# Nanobody design against 1-deoxy-D-xylulose 5-phosphate reductoisomerase

The target is 1-deoxy-D-xylulose 5-phosphate reductoisomerase from Enterobacterales.

Target sequence: MKQLTILGSTGSIGCSTLDVVRHNPEHFRVVALVAGKNVTRMVEQCLEFSPRYAVMDDEASAKLLKTMLQQQGSRTEVLSGATSRLRYGSA

Starting nanobody, numbered sequentially along the chain: QVQLQESGGGLVQPGGSLRLSCAASGSIFRIDLMGWYRQAPGKQRELVAAILGTTLRPYADSVKGRFTISRDNAKNTVYLQMNSLKPEDTAVYYCTAQSNKTDPLYWGQGTQVTVSS

Predicted structure:
Amino acid sequence: MKQLTILGSTGSIGCSTLDVVRHNPEHFRVVALVAGKNVTRMVEQCLEFSPRYAVMDDEASAKLLKTMLQQQGSRTEVLSGATSRLRYGSA
Amino acid sequence: QVQLQESGGGLVQPGGSLRLSCAASGSIFRIDLMGWYRQAPGKQRELVAAILGTTLRPYADSVKGRFTISRDNAKNTVYLQMNSLKPEDTAVYYCTAQSNKTDPLYWGQGTQVTVSS
């Protein structure tokens, strides 16, 4: 089981990567999804893949994502901006 | 690109009601997400309510049970019914929208809601 962090998850490469995970669920686990500003697509990805973390570029997008996921009972922790990068530890 | 036109703000007494409307135009993509934020003087902008798809309707805890969000997809228009208004609901209310094909949240110019006796 490989654990994945997907940068640019709402972009074309990110979506293609998630398509591979979708078809190989016994081999991959999504730990984090990282995207810019597309809350609409990120909600869909988080509800499908149940990552531990989701990261958005700005606070407004992060707050909206967080509220939607919490109301769906998701355990995904939502982070934003430079604070999320420092907490997550990625460069 | 996307233009958001808000209406329905005004002055109301505590316990009163207002209905906000926001119409989106100018998008070549379906608008999947529409919602409302508000900003009171000296405070940060906060989420009020939003709609995504048919079932996702997040509300801020401070407005649950008092505010109801609804949408007319044929008109790309979102509504916010605000009942049992309190002085702490006084703010500029901003409409927001997003397609799953676009990166930014689009923002309206805002409409003032003032709850005062």
């Amino acid at each position: 089981m490989k654990q994945l962090t997907i940068l640019g998850s709402t972009g074309s490469i990110g979506c293609s990567t998630l398509d591979v995970v979708r078809h190989n669920p016994e081999h991959f686990r999504v730990v984090a999804l990282v995207a810019g500003k597309n809350v609409t697509r990120m909600v869909e990805q988080c509800l499908e893949f149940s990552p531990r973390y989701a990261v958005m570029d700005d606070e407004a997008s992060a707050k909206l994502l967080k509220t939607m996921l919490q109301q769906q009972g998701s355990r995904t922790e939502v982070l934003s901006g430079a604070t999320s990068r420092l907490r997550y530890g990625s460069a | 690109q996307v233009q958001l036109q808000e209406s329905g703000g005004g002055l109301v007494q505590p316990g009163g009601s207002l209905r906000l409307s926001c119409a989106a135009s100018g998008s070549i993509f379906r608008i999947d997400l529409m919602g409302w934020y508000r900003q009171a003087p000296g405070k940060q902008r906060e989420l009020v309510a939003a709609i995504l798809g048919t079932t996702l309707r997040p509300y801020a805890d401070s407005v649950k049970g008092r505010f109801t969000i609804s949408r007319d997809n044929a008109k790309n228009t979102v509504y916010l019914q605000m009942n049992s208004l309190k002085p702490e609901d006084t703010a500029v209310y901003y409409c927001t929208a997003q397609s799953n094909k676009t990166d930014p949240l689009y923002w309206g110019q805002g409409t003032q809601v003032t709850v005062s006796s």

All structures and binding outcomes on this page are computational predictions, and none has been measured.

## CDR1 and CDR3 near target Asn38 and Leu64

The first candidate is L33A+N100S. In the starting nanobody, which serves as the reference, Leu33 of CDR1 rests against target Leu64, and the backbone of Asn100 in CDR3 hydrogen-bonds to target Asn38. The pair ranks far worse, and no reliable binding pose emerges. Trimming leucine to alanine plausibly removes useful nonpolar surface, but the two mutations cannot be judged separately here.

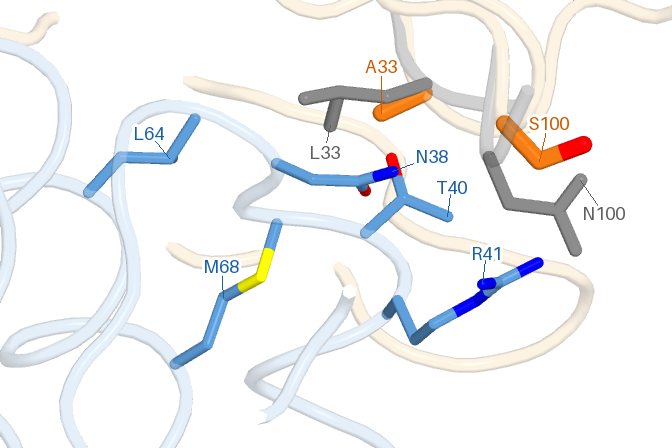
L33A+N100S laid onto the reference pose near target Asn38, Thr40, Arg41, Leu64 and Met68, with old side chains gray, new ones orange and target residues blue. Throughout, dashed lines are the polar contacts of just the one model drawn; the description keeps to bonds found in a majority of the models.

N100P alone puts proline at the position whose backbone bonds to target Asn38. It is predicted to be neutral, and the reference is unchanged. Pro100 makes no lasting contact. The binder's Lys101 takes up packing on target Thr40 as Asp32 gives it up, and Gln98 loses its packing on target Asn38 and its bond to the Val39 backbone. The loop seems able to rearrange at little net cost.

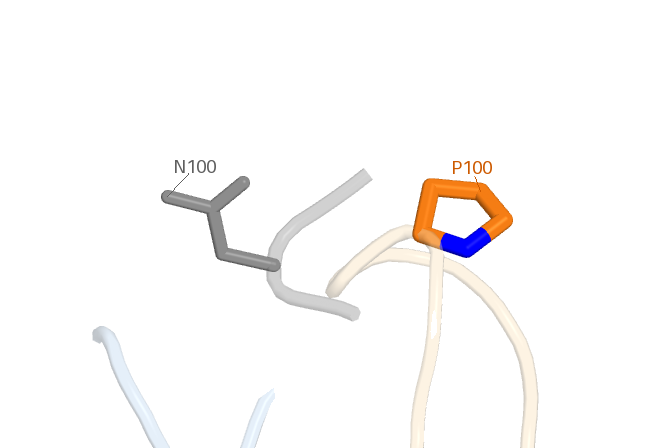
Close-up of N100P, with the old binder laid onto the new pose.

S99A removes the hydroxyl from a CDR3 serine that only grazes target Asn38 and Thr40. The candidate scores below the reference, and its placement on the target is uncertain. Such faint contacts do not explain the loss. The serine may help shape the loop next to Gln98, which hydrogen-bonds to the target backbone at Lys37, Val39 and Thr40.

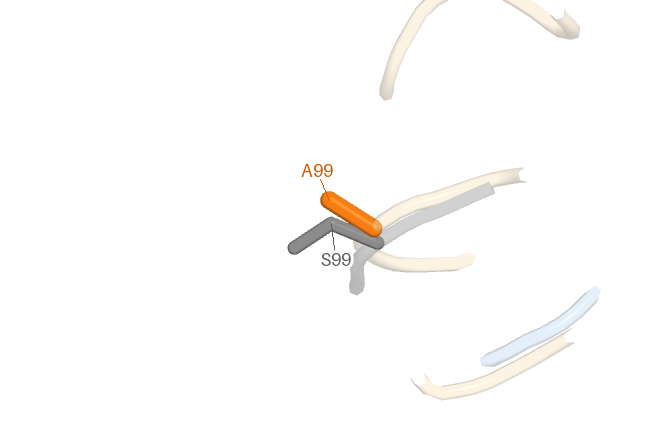
Close-up of S99A, laid onto the reference pose.

## The CDR loops and the target helix from Leu64 to Gln72

D32I+P58T changes Asp32 in CDR1, which lies against target Thr40, and Pro58 in CDR2, which lies on target Thr67 and Met68. The calculation strongly disfavors the combination and finds no dependable pose. Both new side chains branch at the beta carbon and could be awkward in close quarters, though either might be responsible.

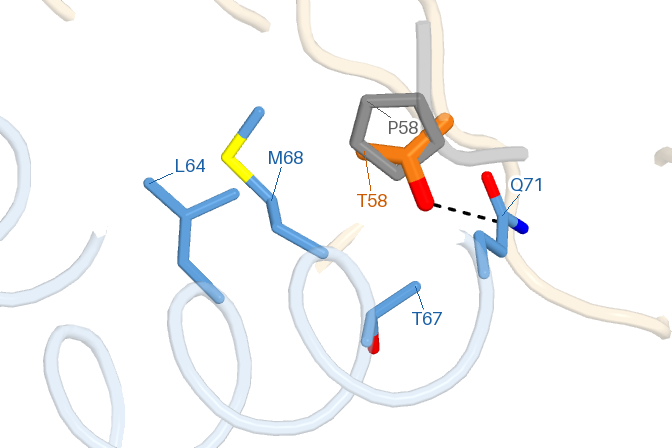
P58T shown with target Leu64, Thr67, Met68 and Gln71.

L33R exchanges the leucine that touches target Leu64 for a long, positively charged residue. It ranks far worse than the reference, with no convincing arrangement of the complex. Since this mutation is made alone, it shows that position 33 is sensitive. A likely reason is that arginine is hard to bury against a nonpolar patch, where its charge would lose water without finding a partner.

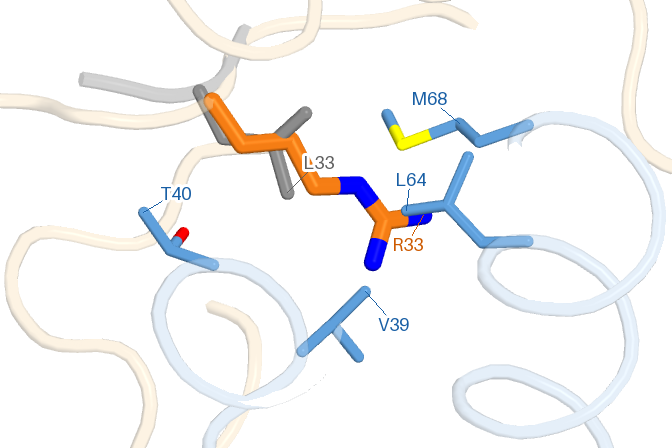
L33R laid onto the reference pose among target Val39, Thr40, Leu64 and Met68.

In L33T+P58E, the binder residues packed on target Leu64 and on Thr67 and Met68, respectively, both become more polar. This is predicted to be strongly deleterious, and the nanobody has no well-defined position. Threonine offers less hydrophobic reach than leucine, and glutamate brings a charge toward a methionine, so both changes could contribute.

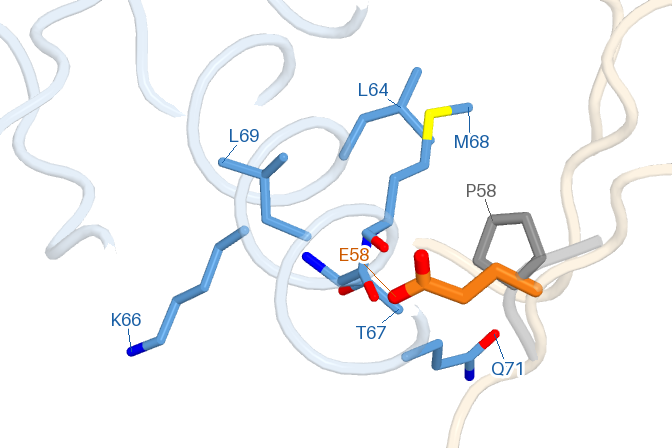
P58E laid onto the reference pose beside target Leu64, Thr67, Met68 and Gln71.

L56I+D103W alters CDR2 Leu56, which sits against target Gln72, and CDR3 Asp103, which just brushes target Lys37 and Asn38. The result scores far below the reference and yields no trustworthy pose. Tryptophan is the more drastic change, replacing a small acid near a lysine with a bulky ring, but an effect of the isoleucine cannot be excluded.

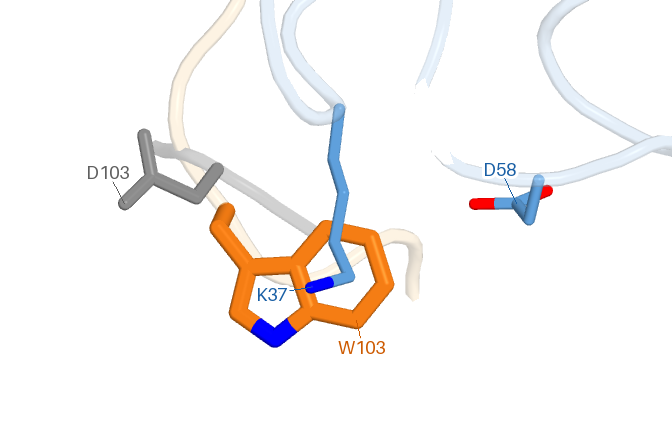
D103W laid onto the reference pose near target Lys37 and Asp58.

P58D+Y59T changes two neighbors in CDR2. Pro58 covers target Thr67 and Met68, while Tyr59 uses its backbone to hydrogen-bond to target Gln71. This candidate ranks far worse, and its binding mode is unresolved. Threonine could in principle keep a backbone bond, so the charge at position 58 is the more natural suspect, although the pair does not prove it.

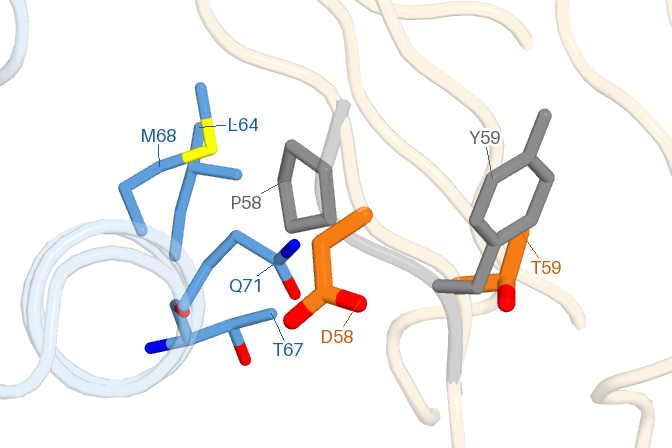
P58D+Y59T shown with target Leu64, Thr67, Met68 and Gln71.

## CDR2 and CDR3 on either side of target Leu64

P58G+L105F removes the proline ring from target Thr67 and Met68 and enlarges CDR3 Leu105, which touches target Ala60. The calculation strongly favors this candidate, and it becomes the reference. Phe105 packs against target Val39 and Leu64, while Gly58 only skims Thr67, Met68 and Gln71.

The rest of the interface shifts too. The binder's Leu33 moves from target Leu64 to Thr40, and the Asn100 backbone gains a bond to target Arg41. Framework Tyr37 loses its bond to the target Ala60 backbone, CDR2 Leu52 leaves target Thr40, and CDR1 Asp32 comes near the like charge of target Glu44. The aromatic ring probably covers the hydrophobic patch well, and glycine may let CDR2 settle, but the credit belongs to the pair.

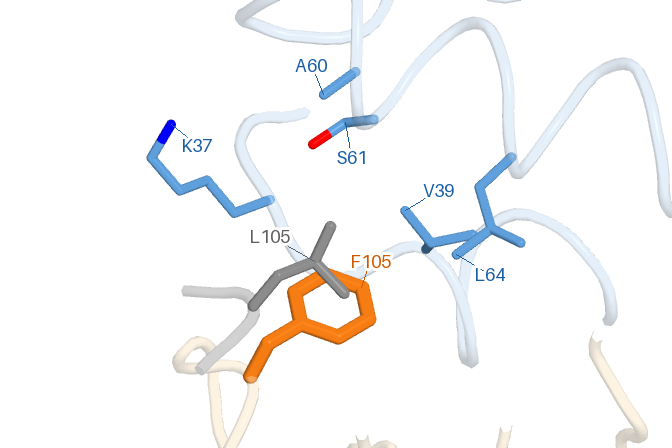
L105F shown with target Lys37, Val39, Ala60, Ser61 and Leu64.

L56W+R57Y introduces two aromatic residues into CDR2, where Leu56 leans on target Gln72 and Arg57 lightly touches target Met68, Gln71 and Gln72. It scores below the new reference. Trp56 reaches target Glu44 and Leu47 as well as Gln72, and Tyr57 packs on target Gln71. The added contacts do not explain the drop; large rings may simply be a poor match for this largely polar edge.

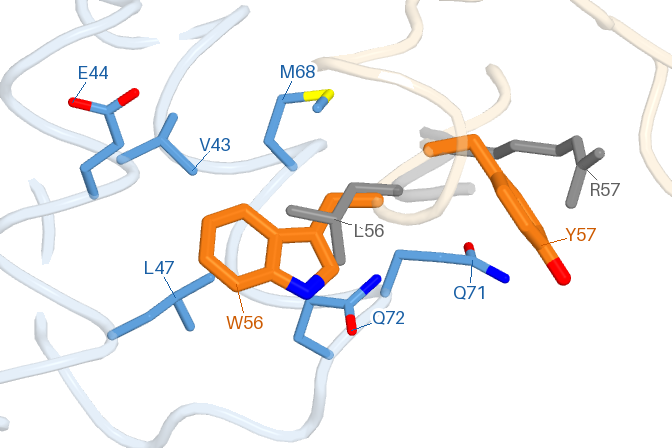
L56W+R57Y shown with target Val43, Glu44, Leu47, Met68, Gln71 and Gln72.

## Around the target stretch from Gly36 to Arg41

P104D replaces a CDR3 proline that has no persistent contact with the target. It is predicted to be beneficial and is carried forward, giving a reference with P58G+P104D+L105F. Asp104 also stays clear of the target, but its neighbor Asp103 now packs on target Lys37 and hydrogen-bonds to the backbone of Lys37 and Asn38. The gain appears to be indirect: removing the proline may free the loop to bring Asp103 into place.

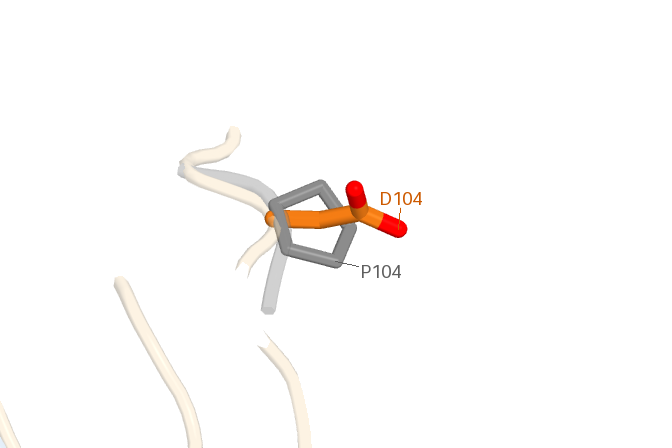
Close-up of P104D in the nanobody.

N100P is tried again on this reference. Here Asn100 bonds through its backbone to target Asn38 and Arg41, packs on Thr40 and Arg41, and hydrogen-bonds to Glu44. This time the mutation ranks worse. Pro100 holds no stable contact, and the binder also loses Asp32 packing on target Thr40 and the Thr102 backbone bond to target Asn38.

New contacts from Leu33 to target Val39 and from Asp103 to target Asn38 apparently do not compensate, nor does easing the closeness of Lys101 to target Arg41. Proline has neither a backbone NH nor a polar side chain. That probably costs more now than in the starting design because Asn100 has more to lose.

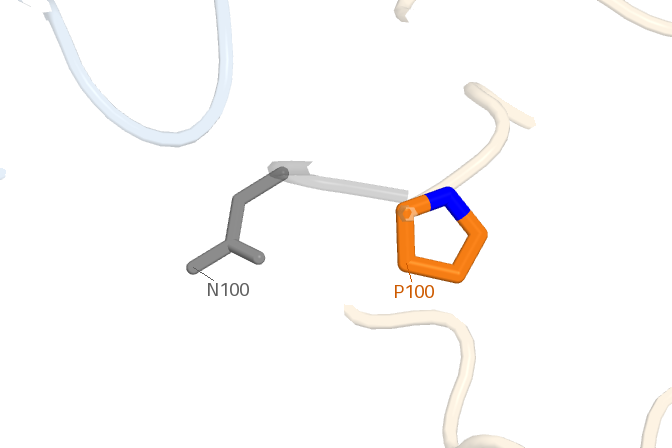
Close-up of N100P in the updated CDR3, with the old binder laid onto the new pose.

L56Q+T102L makes the CDR2 residue on target Gln72 polar and puts leucine in place of Thr102, whose backbone bonds to target Asn38. The calculation disfavors it. Gln56 still packs on target Gln72, but Leu102 retains only a glancing contact with Asn38. Asp103 loses its packing and backbone bond at target Lys37, and Leu33 leaves target Thr40. The pattern suggests a disturbed CDR3, though neither mutation is tested alone.

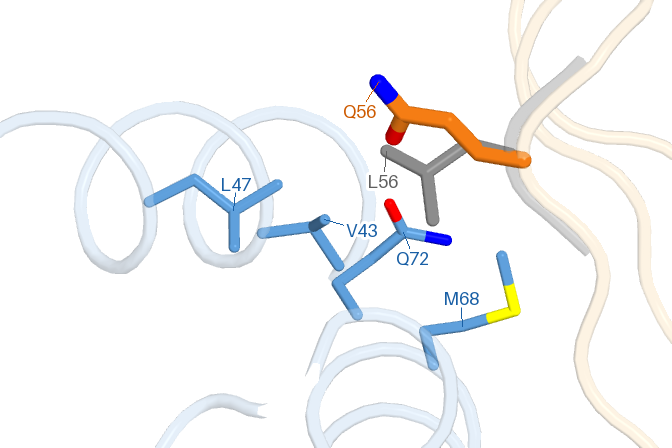
L56Q shown with target Val43, Leu47, Met68 and Gln72.

L33A, now on its own, shortens the CDR1 leucine that packs on target Thr40. The candidate scores far below the reference. Ala33 hardly reaches Thr40, Gln98 loses its hydrogen bonds to that same target residue, and the Asn100 backbone lets go of target Asn38. New contacts form elsewhere, from Tyr37, Leu52 and Phe105 to target Ala60, Met68 and Ser61, respectively. Leucine's nonpolar bulk likely seats the nanobody so that CDR3 can make its bonds, which fits the poor showing of every replacement so far.

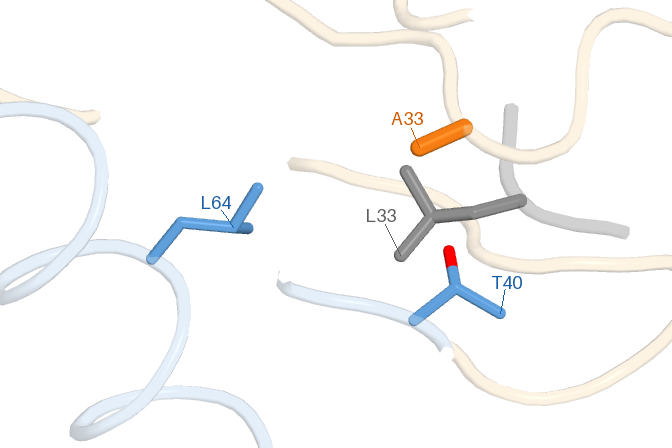
L33A shown with target Thr40 and Leu64.

D103E lengthens the acidic side chain that packs on target Lys37 and bonds to the backbone of Lys37 and Asn38. It ranks level with the reference, so Asp103 stays. Glu103 keeps the bond to target Lys37 and gives up the one to Asn38, while packing along Gly36, Lys37 and Asn38. Broader packing seems to offset the lost bond.

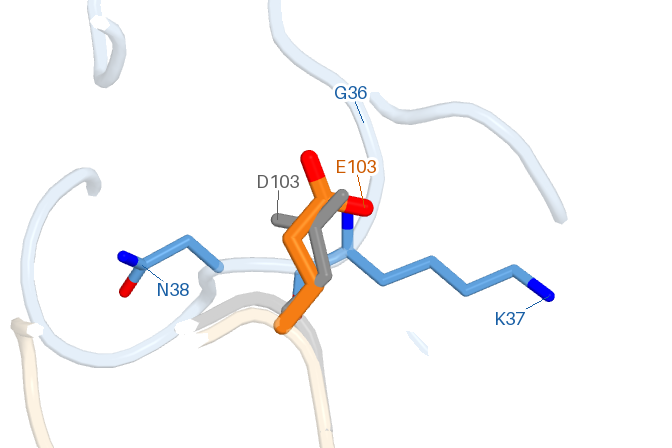
D103E shown with target Gly36, Lys37 and Asn38.

## Contacts at target Thr40, Leu64 and Thr67

L33N+G58L puts a polar amide in place of the leucine on target Thr40 and adds a side chain where glycine passes by target Thr67, Met68 and Gln71. It is predicted to be strongly deleterious, with no credible pose. Losing Leu33 could be enough to explain this, so the candidate does not establish whether leucine crowds position 58.

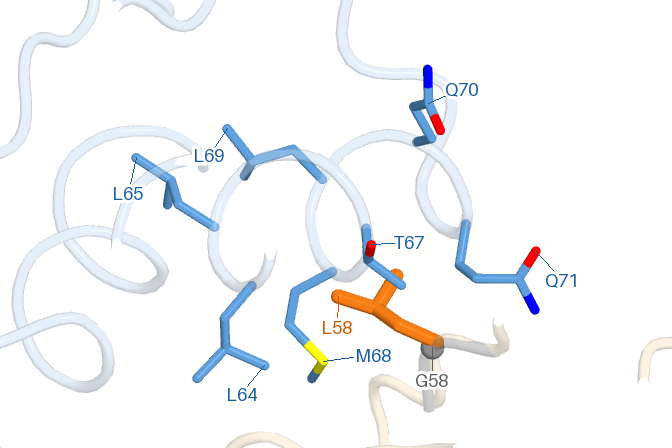
G58L laid onto the reference pose near target Leu64, Thr67, Met68 and Gln71.

Y59T+T102Q changes Tyr59, which by now only brushes target Thr67 and Gln71, and Thr102, with its backbone bond to target Asn38. The candidate scores about the same as the reference and is not adopted. Thr59 stays in light contact with target Thr67, and Gln102 preserves the backbone bond, although Asp103 loses its bond to target Lys37. Neither original side chain appears essential in this setting.

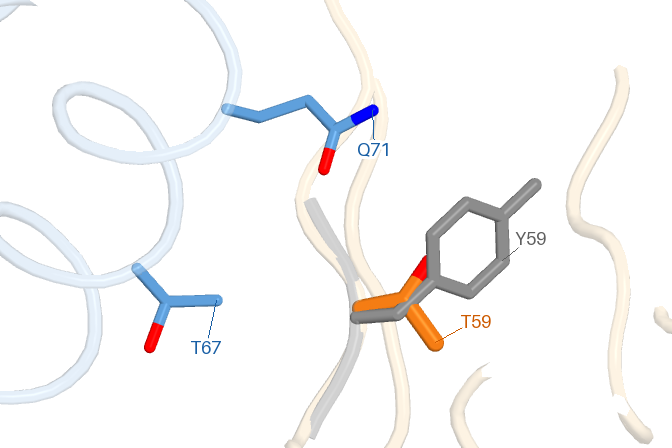
Y59T shown with target Thr67 and Gln71.

F105E substitutes a carboxylate for the ring that covers target Val39 and Leu64. It ranks far worse. Glu105 finds no consistent partner, Asn100 loses its packing on target Arg41 and its bond to Glu44, and Asp103 loses its bond to target Lys37. Leu33 picks up contact with target Val39, to little apparent benefit. The patch seems to need hydrophobic cover, and that cover may also steady the rest of CDR3.

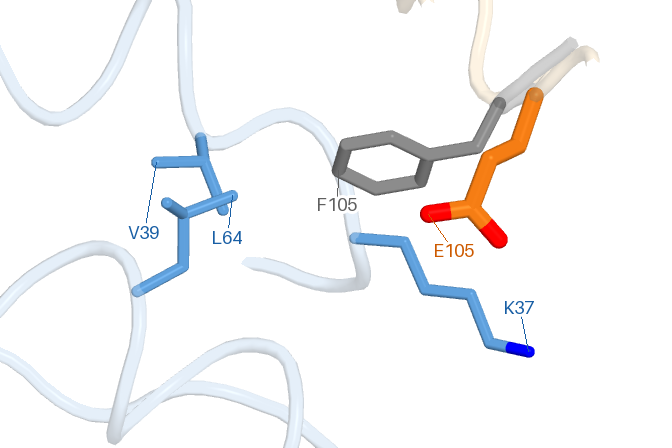
F105E shown with target Lys37, Val39 and Leu64.

G58D places an acid where the binder's glycine lies just off target Thr67, Met68 and Gln71. The calculation strongly disfavors it and cannot place the nanobody with confidence. This isolates a cost of aspartate at position 58. The site probably offers little room and no partner for a charge, consistent with the poor results of the pairs containing Thr, Glu, Asp or Leu there.

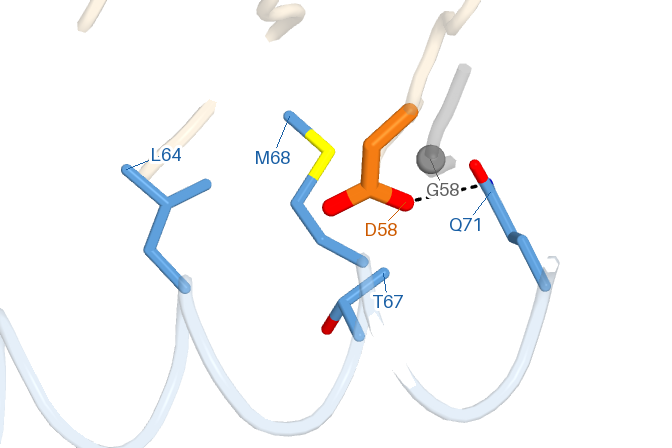
G58D shown with target Leu64, Thr67, Met68 and Gln71.

## What the target wants from a binder

The best design carries P58G+P104D+L105F. It ranks far better than the starting nanobody, and its interface is predicted with confidence.

Final sequence: QVQLQESGGGLVQPGGSLRLSCAASGSIFRIDLMGWYRQAPGKQRELVAAILGTTLRGYADSVKGRFTISRDNAKNTVYLQMNSLKPEDTAVYYCTAQSNKTDDFYWGQGTQVTVSS

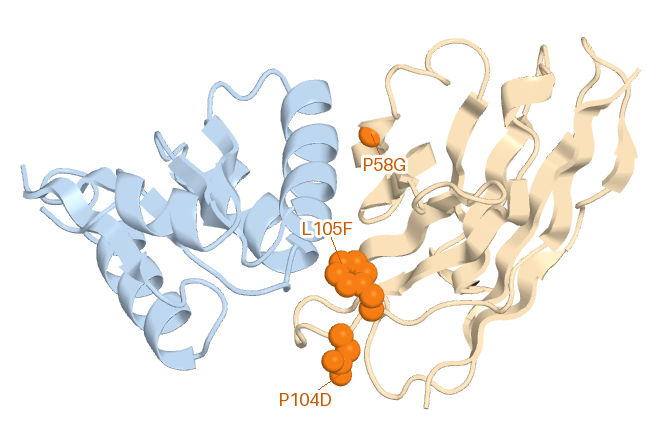
The whole final complex, with the target pale blue, the binder pale orange and the side chains that differ from the start as orange spheres.

The predictions favor hydrophobic side chains at the heart of the interface: Phe105 over target Val39 and Leu64, and Leu33 against target Thr40. The binder's Leu47, Leu52 and Leu56 extend the packing to target Leu64 and Thr67, Val43, and Gln72, respectively. Glycine is the favored residue at position 58, with the caveat that it arrives together with Phe105.

Along the target from Lys37 to Glu44, the modelled interface relies on polar CDR3 residues, often through backbone hydrogen bonds. Gln98 and Asn100 are central, and Ser99 is best retained. Position 102 accepts Thr or Gln, position 103 accepts Asp or Glu, and Asp is preferred to Pro at 104, apparently for the shape it allows the loop.

The calculations argue against a small or charged residue at 33, an acid at 58 or 105, proline at 100 once that residue is fully engaged, and paired aromatics at 56 and 57. Like charges remain close in the final model, Asp32 near target Glu44 and Lys101 near target Arg41, and no candidate tests either in isolation.